# Shaping a Minibinder Against a Mycobacterial STAS Domain

The target was a STAS domain-containing protein from Mycobacterium, and the sequence used may represent a single domain of it.

Target sequence: MHAVDSPDQRRPRYRYVVNCDGAQMFVYARSLATVVRMDGGIDASNAGQIAAEIRRFTRARTPLIIDLTHLDFLGIEGFQQLLALNHQHQAAGLYCRIVSGAALHPLIRVVKDHGLPLVRNVAEALQLIEDALATRRQAPGLVR

The starting design was an 88-residue minibinder: SDEEKVKKIFEEAIEKTKDEEVKEDIRRSLNYILRRYKELGGELYIIGVTPLPNGVSKLTLKVLDKDGNPLAKFSSIFSDVTIEYKSN

Folding the sequences together gives this model.
Amino acid sequence: MHAVDSPDQRRPRYRYVVNCDGAQMFVYARSLATVVRMDGGIDASNAGQIAAEIRRFTRARTPLIIDLTHLDFLGIEGFQQLLALNHQHQAAGLYCRIVSGAALHPLIRVVKDHGLPLVRNVAEALQLIEDALATRRQAPGLVR
Amino acid sequence: SDEEKVKKIFEEAIEKTKDEEVKEDIRRSLNYILRRYKELGGELYIIGVTPLPNGVSKLTLKVLDKDGNPLAKFSSIFSDVTIEYKSN
């Protein structure tokens, strides 16, 4: 009972660390989204495992932020998984944002119409999600 | 192992581009590939180069263990240069 609602959880850096054979996945919560940070590299040997782990958060039906800031390498197989994950999230009516990093550059340089919802950092991703949610729920207060 | 051939391909791609960000991207990819295949304990092999439209080349590499079992595959994109590689 107590482990779920620990008072120290207000500032955890990572709730989960998943080793994905050449990559590490760090997962933490924010008030509006789950953030998944990827370190190391994503190649054909681990792209499927990584995508499967990320898809657990689609089942949780929360907004998703994938942080690639620290990723060293992204192969075509990993890129295809990002495209699929984004499509799945959008189809479920959930917000998804991807923090761009250097590993993504060679791929988006070639695939101009990739459709990924890129942002510069996690703070920008959170702000966009917050703005979208606030717009849906609030009437203009200045009308009256 | 094709390590020295892979290094030459990446170094030639770096020399052919004038964009410093692209050079750094190529260096980062090479460093990862060289580190990763050694971590896996295998040998690095060039599978092929696929020319794509608009001066793009795709380099496909594999890492095999000593018994020939696949350990990893890398697909690298070179957007500023066309890479030629003759299969031996």

The site on the target combined loops and helices. The loops supplied the acidic D21, D43 and D72 and the aromatic F73, while the helices supplied the nonpolar I76, P106, L107 and V110 and the charged E77 and R109. The binder met this surface mainly through its second helix and third strand.

All structures and outcomes described here were computed, and none was measured in an experiment. In each round, a script made one or more replacements in the parent, the best design up to that point.

## The second helix and the neighboring strand

Round 1 tested S29I/S79E, and predicted binding was essentially unchanged. Binder I29 kept the serine's contact with target F73 and also reached P106, while binder E79 formed a salt bridge with target R109. However, binder Y32 lost its hydrogen bond to target D43, and binder I33 left target F73. Gains and losses may have cancelled, and the parent was retained.

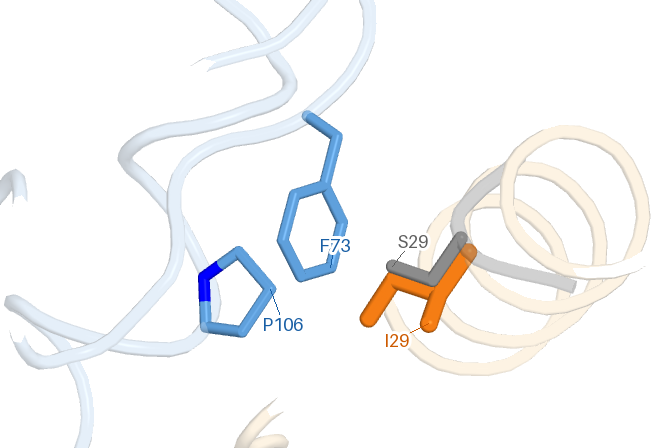
S29I is shown beside target F73 and P106, with the old side chain in gray, the new one in orange and target residues in blue. The close-ups each come from a single predicted structure, whose polar contacts are dashed; the description keeps to bonds found in a majority of the models.

In round 2, S75T scored level with the parent and was not kept. The threonine still lay against target I76 and added a hydrogen bond to its backbone. Binder V22 and I77 lost contact with target R109 and I76, respectively, perhaps offsetting that bond.

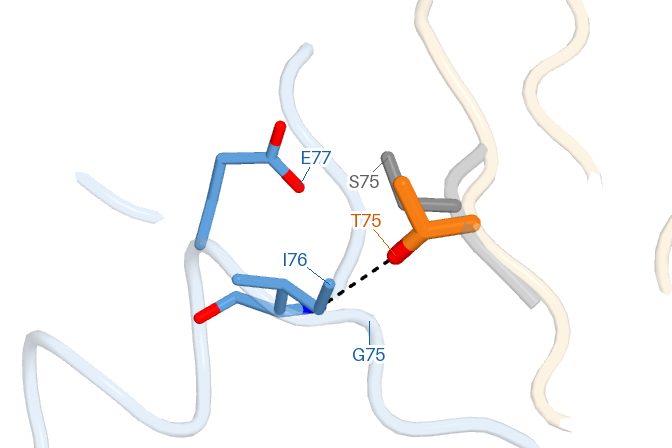
S75T is shown with target G75, I76 and E77.

Round 3 introduced V22Y, which made no appreciable difference to the score and was set aside. Tyrosine rested against target R109, as valine had. Binder D19 and D80 gained salt bridges to that arginine while binder D25 lost its own, suggesting an exchange of partners with little net benefit.

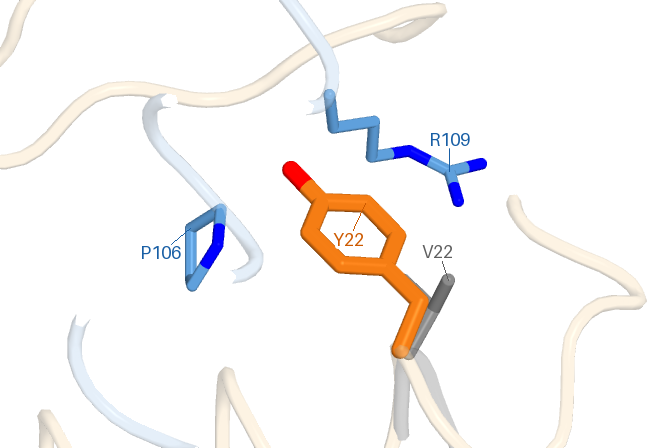
V22Y is shown near target P106 and R109.

With S29M in round 4, the design was predicted to bind more tightly and became the parent. Both side chains touched target F73 from the second helix, but the longer, flexible methionine could plausibly cover an aromatic ring better than a small polar serine. A backbone hydrogen bond also appeared between binder S75 and target I76. Isoleucine had brought no gain at position 29, so shape may matter, although that test had included another replacement.

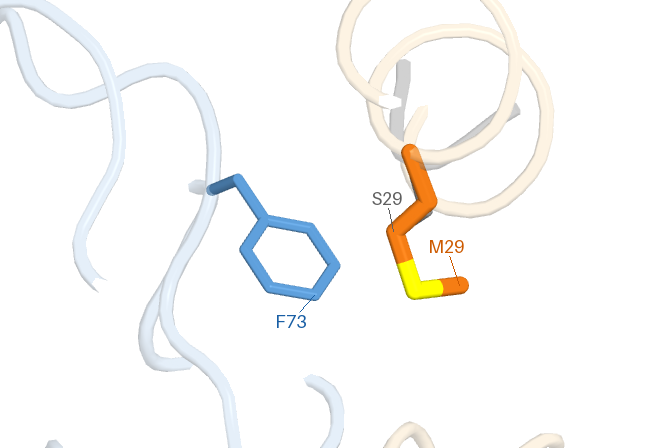
S29M is shown next to target F73.

## Around the acidic loops and F73

Round 5 made F74I, which was superior by the score and was carried forward. Like the phenylalanine, binder I74 lay against target D43 and F73. Binder I33 lost contact with target F73, binder K73 lost its salt bridge to target E77, and the backbone bond gained in round 4 disappeared. Isoleucine's branched side chain generally suits a strand, but the contacts themselves did not explain the improvement.

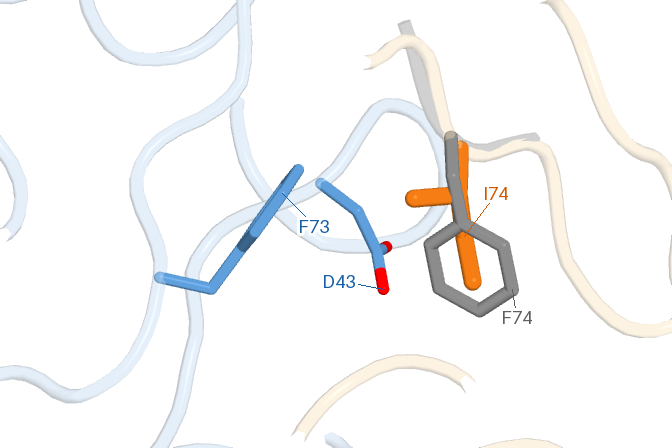
F74I is shown with target D43 and F73.

The replacement in round 6, R36D, was predicted to bind far more weakly and was rejected. In the parent, this helix arginine formed salt bridges with target D21 and D43 and a hydrogen bond to the D21 backbone. The variant could not be placed reliably on the target, so its contacts were unknown. A likely cause was repulsion, since a negative charge now stood where a positive one had paired with acidic loops.

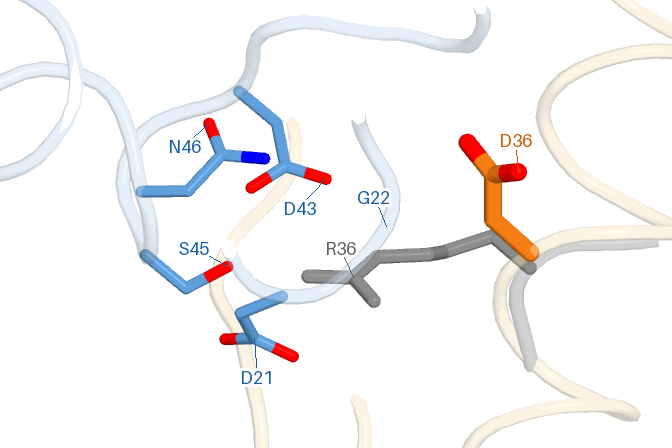
R36D, with the variant laid onto the parent's pose, is shown near target D21, D43 and S45.

Round 7 tried S76Q and left predicted binding much as it was. The binder's serine had only grazed target F73, whereas glutamine settled against it and hydrogen-bonded to the backbone of target L74. Binder R28 meanwhile lost contact with target D72, possibly balancing the gain. The parent stayed.

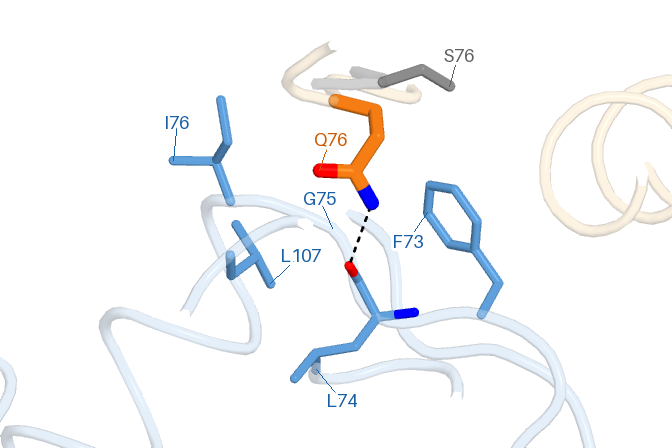
S76Q is shown among target F73, L74, G75, I76 and L107.

Round 8 repeated S75T on the current parent, again with no real change in score. Binder S75 now made only glancing contacts, and threonine restored packing against target I76, while binder I77 reached target L107. These additions apparently counted for little, and serine was retained.

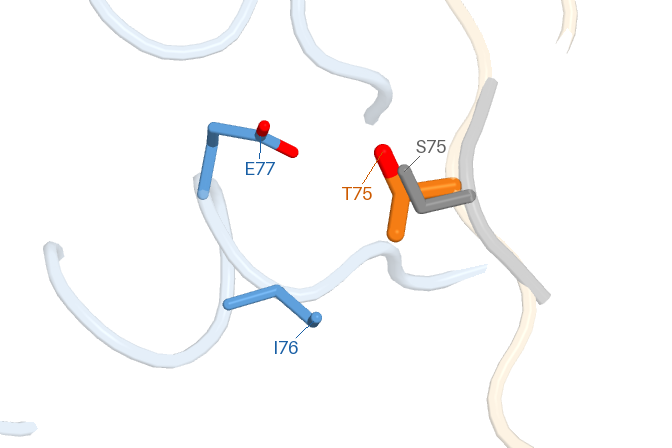
S75T is shown beside target I76 and E77.

In round 9, R36H proved inferior by the score and was discarded. Histidine scarcely reached target D43 and kept none of the arginine's bonds to target D21 or D43. Binder Y32 and I74 also lost interactions with target D43. Histidine is shorter than arginine and mostly uncharged at neutral pH, so this result, together with R36D, suggested that the position needed both reach and positive charge.

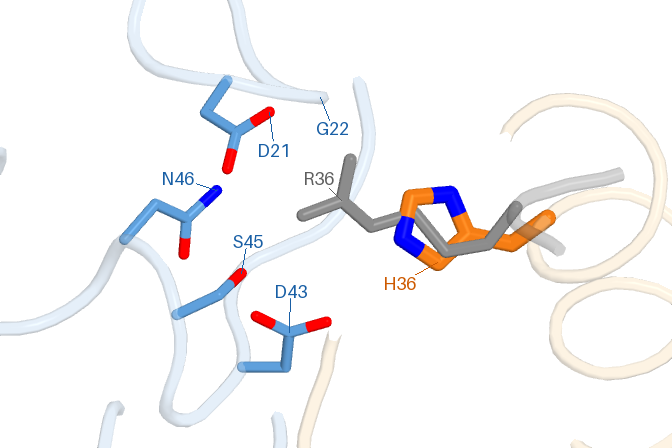
R36H is shown with target D21, G22, D43, S45 and N46.

Round 10 changed the adjacent helix residue with Y37F, and the score held steady. Neither ring made a lasting contact with the target, consistent with a hydroxyl group that mattered little to the interface. The replacement was not adopted.

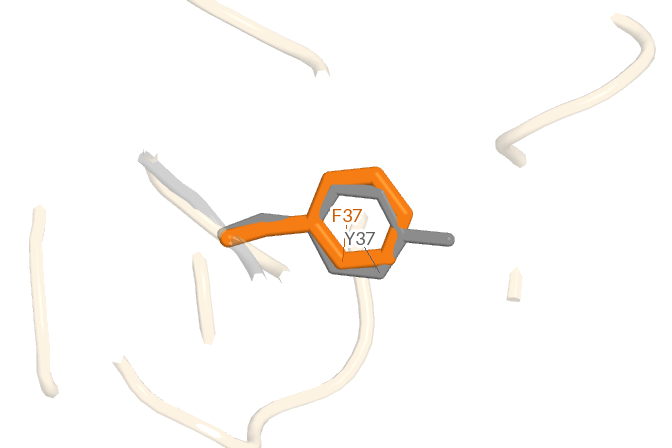
Y37F is shown with no target residue near enough to be drawn.

## From the R109 edge across to the loops

Round 11 combined L59I/S79K, giving a design that was predicted to bind more tightly and that became the parent. Binder position 59, in the second strand, had no persistent target contact before or after. Binder S79 had rested on target R109, whereas lysine only brushed R109 and V110.

The new contacts arose elsewhere. Binder E21 formed a salt bridge with target R109, binder R28 reached target A103, and binder K73 regained its bridge to target E77. A small adjustment in how the binder sat may have been responsible, but neither replacement could be credited alone.

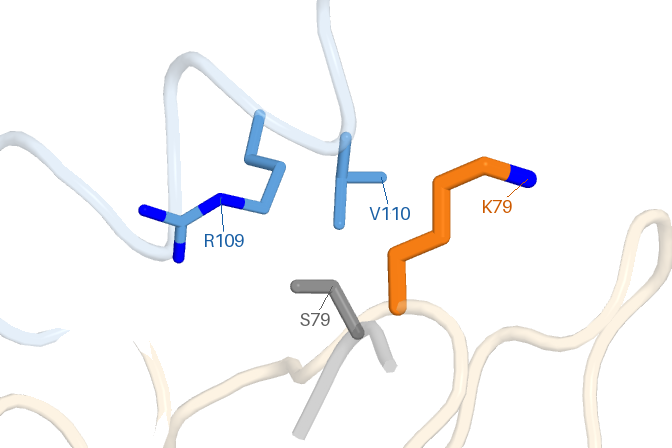
S79K is shown near target R109 and V110.

S76I, in round 12, weakened predicted binding and was dropped. The binder's serine by now lay against target F73, and isoleucine did the same. Despite some new contacts, binder E21 lost its bridge to target R109, and binder R28 and Y32 lost packing against target A103 and D43, respectively. Because glutamine had been tolerated here in an earlier parent, branching or loss of polarity seemed a likelier cause than size alone.

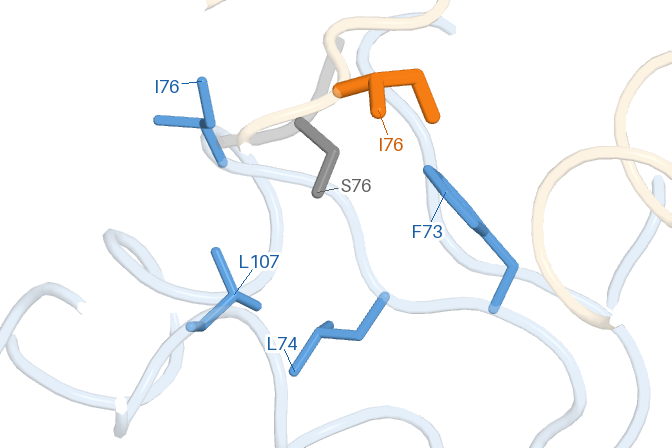
Binder S76I is shown with target F73, L74, I76 and L107.

Round 13 paired Y32H/I77L and came out about even with the parent, which was kept. Binder H32 preserved the hydrogen bond to target D43 and the contacts with G41 and F73, though it no longer packed against D43. Binder L77 covered target I76, L107 and V110, as isoleucine had. Binder R35 traded its salt bridge with target D72 for a hydrogen bond to the backbone of target G22. Both new side chains appeared to perform most of their predecessors' roles.

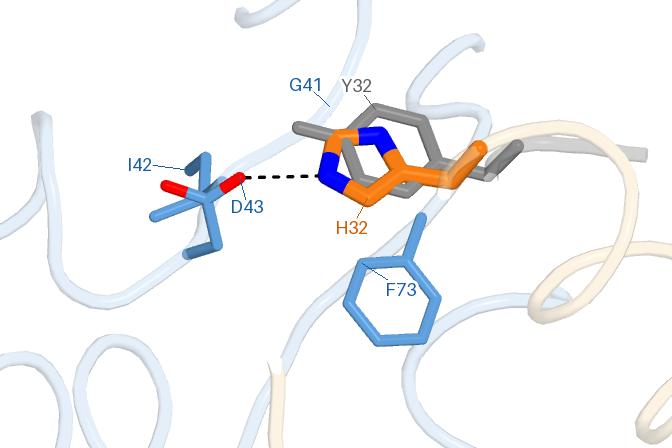
Y32H is shown beside target G41, I42, D43 and F73.

## Along the target helix bearing P106

In round 14, E21R/F78D was far inferior by the score and was rejected. Binder E21 had paired with target R109, but arginine, carrying the same charge as that partner, found no stable contact. Binder F78 had lain against target P106, which aspartate hardly touched. Aromatic rings pack well on proline, so the penalty could have come from the lost ring, the lost charge pair or both.

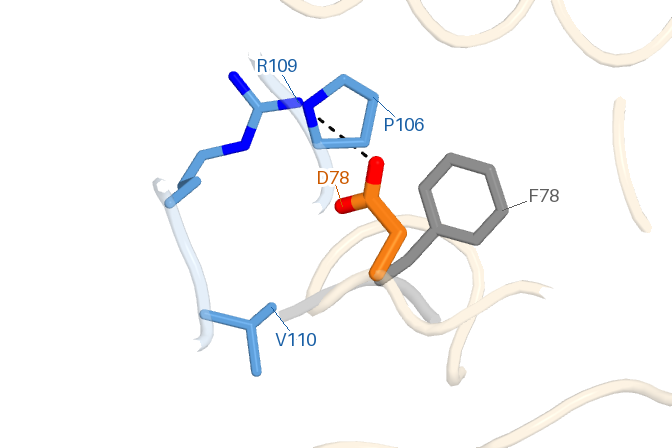
F78D is shown with target P106, R109 and V110.

Round 15 tested R28F/F78V, which was predicted to bind much more weakly and was not kept. Binder F28 still touched target D72, A102 and A103, but could not reproduce the arginine's hydrogen bond to the A102 backbone. Binder V78 lost the contact with target P106, and binder M29 moved from target F73 to P106. This round and the previous one both removed F78, which implicated its ring without isolating its contribution.

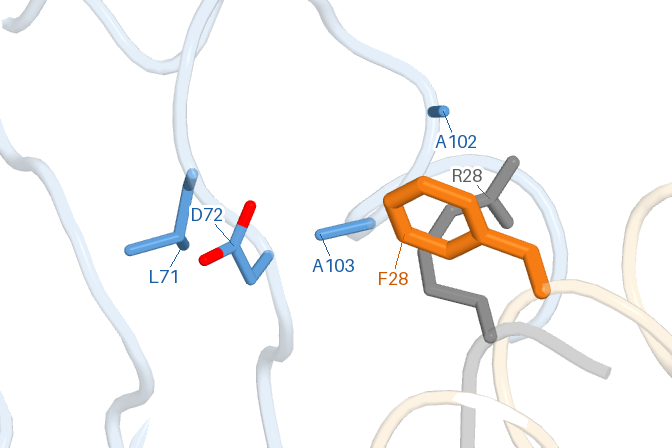
R28F is shown among target L71, D72, A102 and A103.

## The third strand beside target I76

The S75E variant of round 16 was inferior by the score, leaving the parent in place. Glutamate still touched target I76, but the backbone hydrogen bond to that residue, present again in this parent, was lost. So were the salt bridges from binder K73 to target E77 and from binder E21 to target R109. Since neutral threonine had been tolerated, a longer, negative side chain near target E77 was a plausible cause.

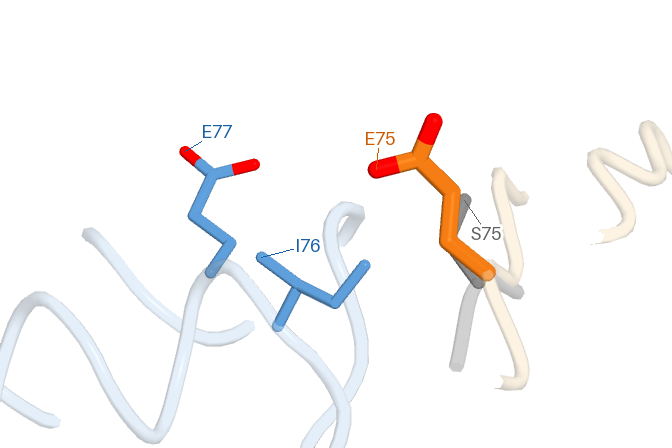
S75E is shown next to target I76 and E77.

Round 17 introduced I74K/E84N, and predicted binding fell sharply, so neither was retained. Binder I74 had packed against target D43 and F73, whereas lysine lay against target S45. The binder shifted as a whole, bringing its I77 backbone to target A44 and its F78 to target D43, while its R28 left target A102 and A103. Binder position 84, in a loop, had no lasting target contact in either form. Placing a charge at a packed position was the more obvious suspect, although the replacements were not tested separately.

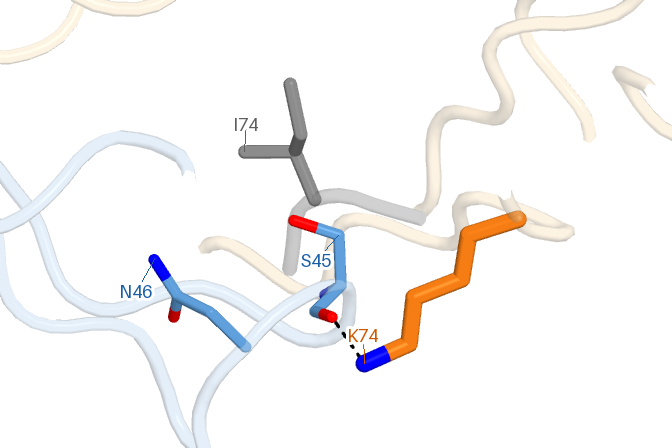
I74K, with the parent laid onto the variant's pose, is shown near target S45 and N46.

In round 18, I77M scored on a par with the parent and was not adopted. Methionine touched the same target residues, I76, L107 and V110, although binder V22 lost contact with target R109. Together with the earlier leucine variant, this suggested that the patch accepted several nonpolar shapes.

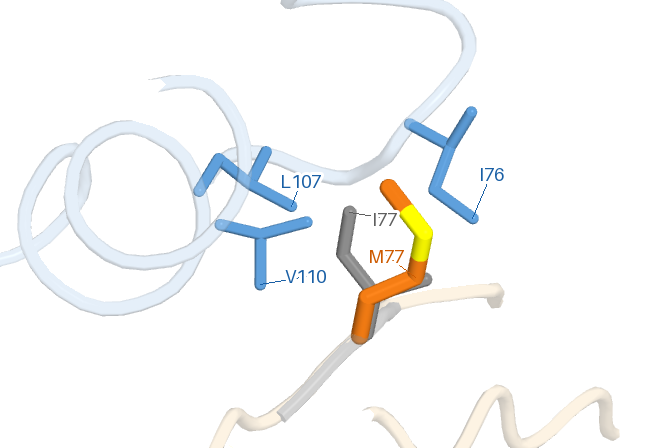
I77M is shown with target I76, L107 and V110.

## The interface as a whole

The best design was the one made in round 11. It carried S29M/L59I/F74I/S79K and was predicted to bind far more tightly than the starting design, with a confidently modelled interface.

Final sequence: SDEEKVKKIFEEAIEKTKDEEVKEDIRRMLNYILRRYKELGGELYIIGVTPLPNGVSKITLKVLDKDGNPLAKISSIFKDVTIEYKSN

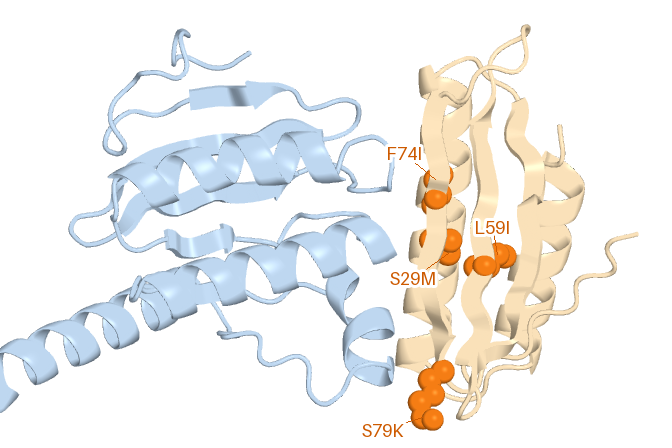
The final complex is shown with the target in pale blue, the binder in pale orange and the side chains that differ from the start as orange spheres.

At the target's acidic loops, the predictions favored a long, positive side chain at binder position 36, where arginine reached target D21 and D43. Binder position 32 suited a ring able to hydrogen-bond to target D43. Around target F73, the favored binder residues were the nonpolar M29 and I74, while binder position 77 accepted isoleucine, leucine or methionine against target I76, L107 and V110. A small, neutral residue suited binder position 75, where the third strand bonded to the target's backbone, as it also did at binder K73.

Along the target's P106 helix, the best design placed the acidic E21 and D25 against target R109, R28 against the backbone of target A102, and the aromatic F78 against target P106, although none of these was tested alone. The predictions argued against aspartate or histidine at binder position 36, glutamate at 75 and isoleucine at 76. On the less certain evidence of paired replacements, they also argued against lysine at 74, charge reversal at 21, phenylalanine at 28 and removal of the ring at 78.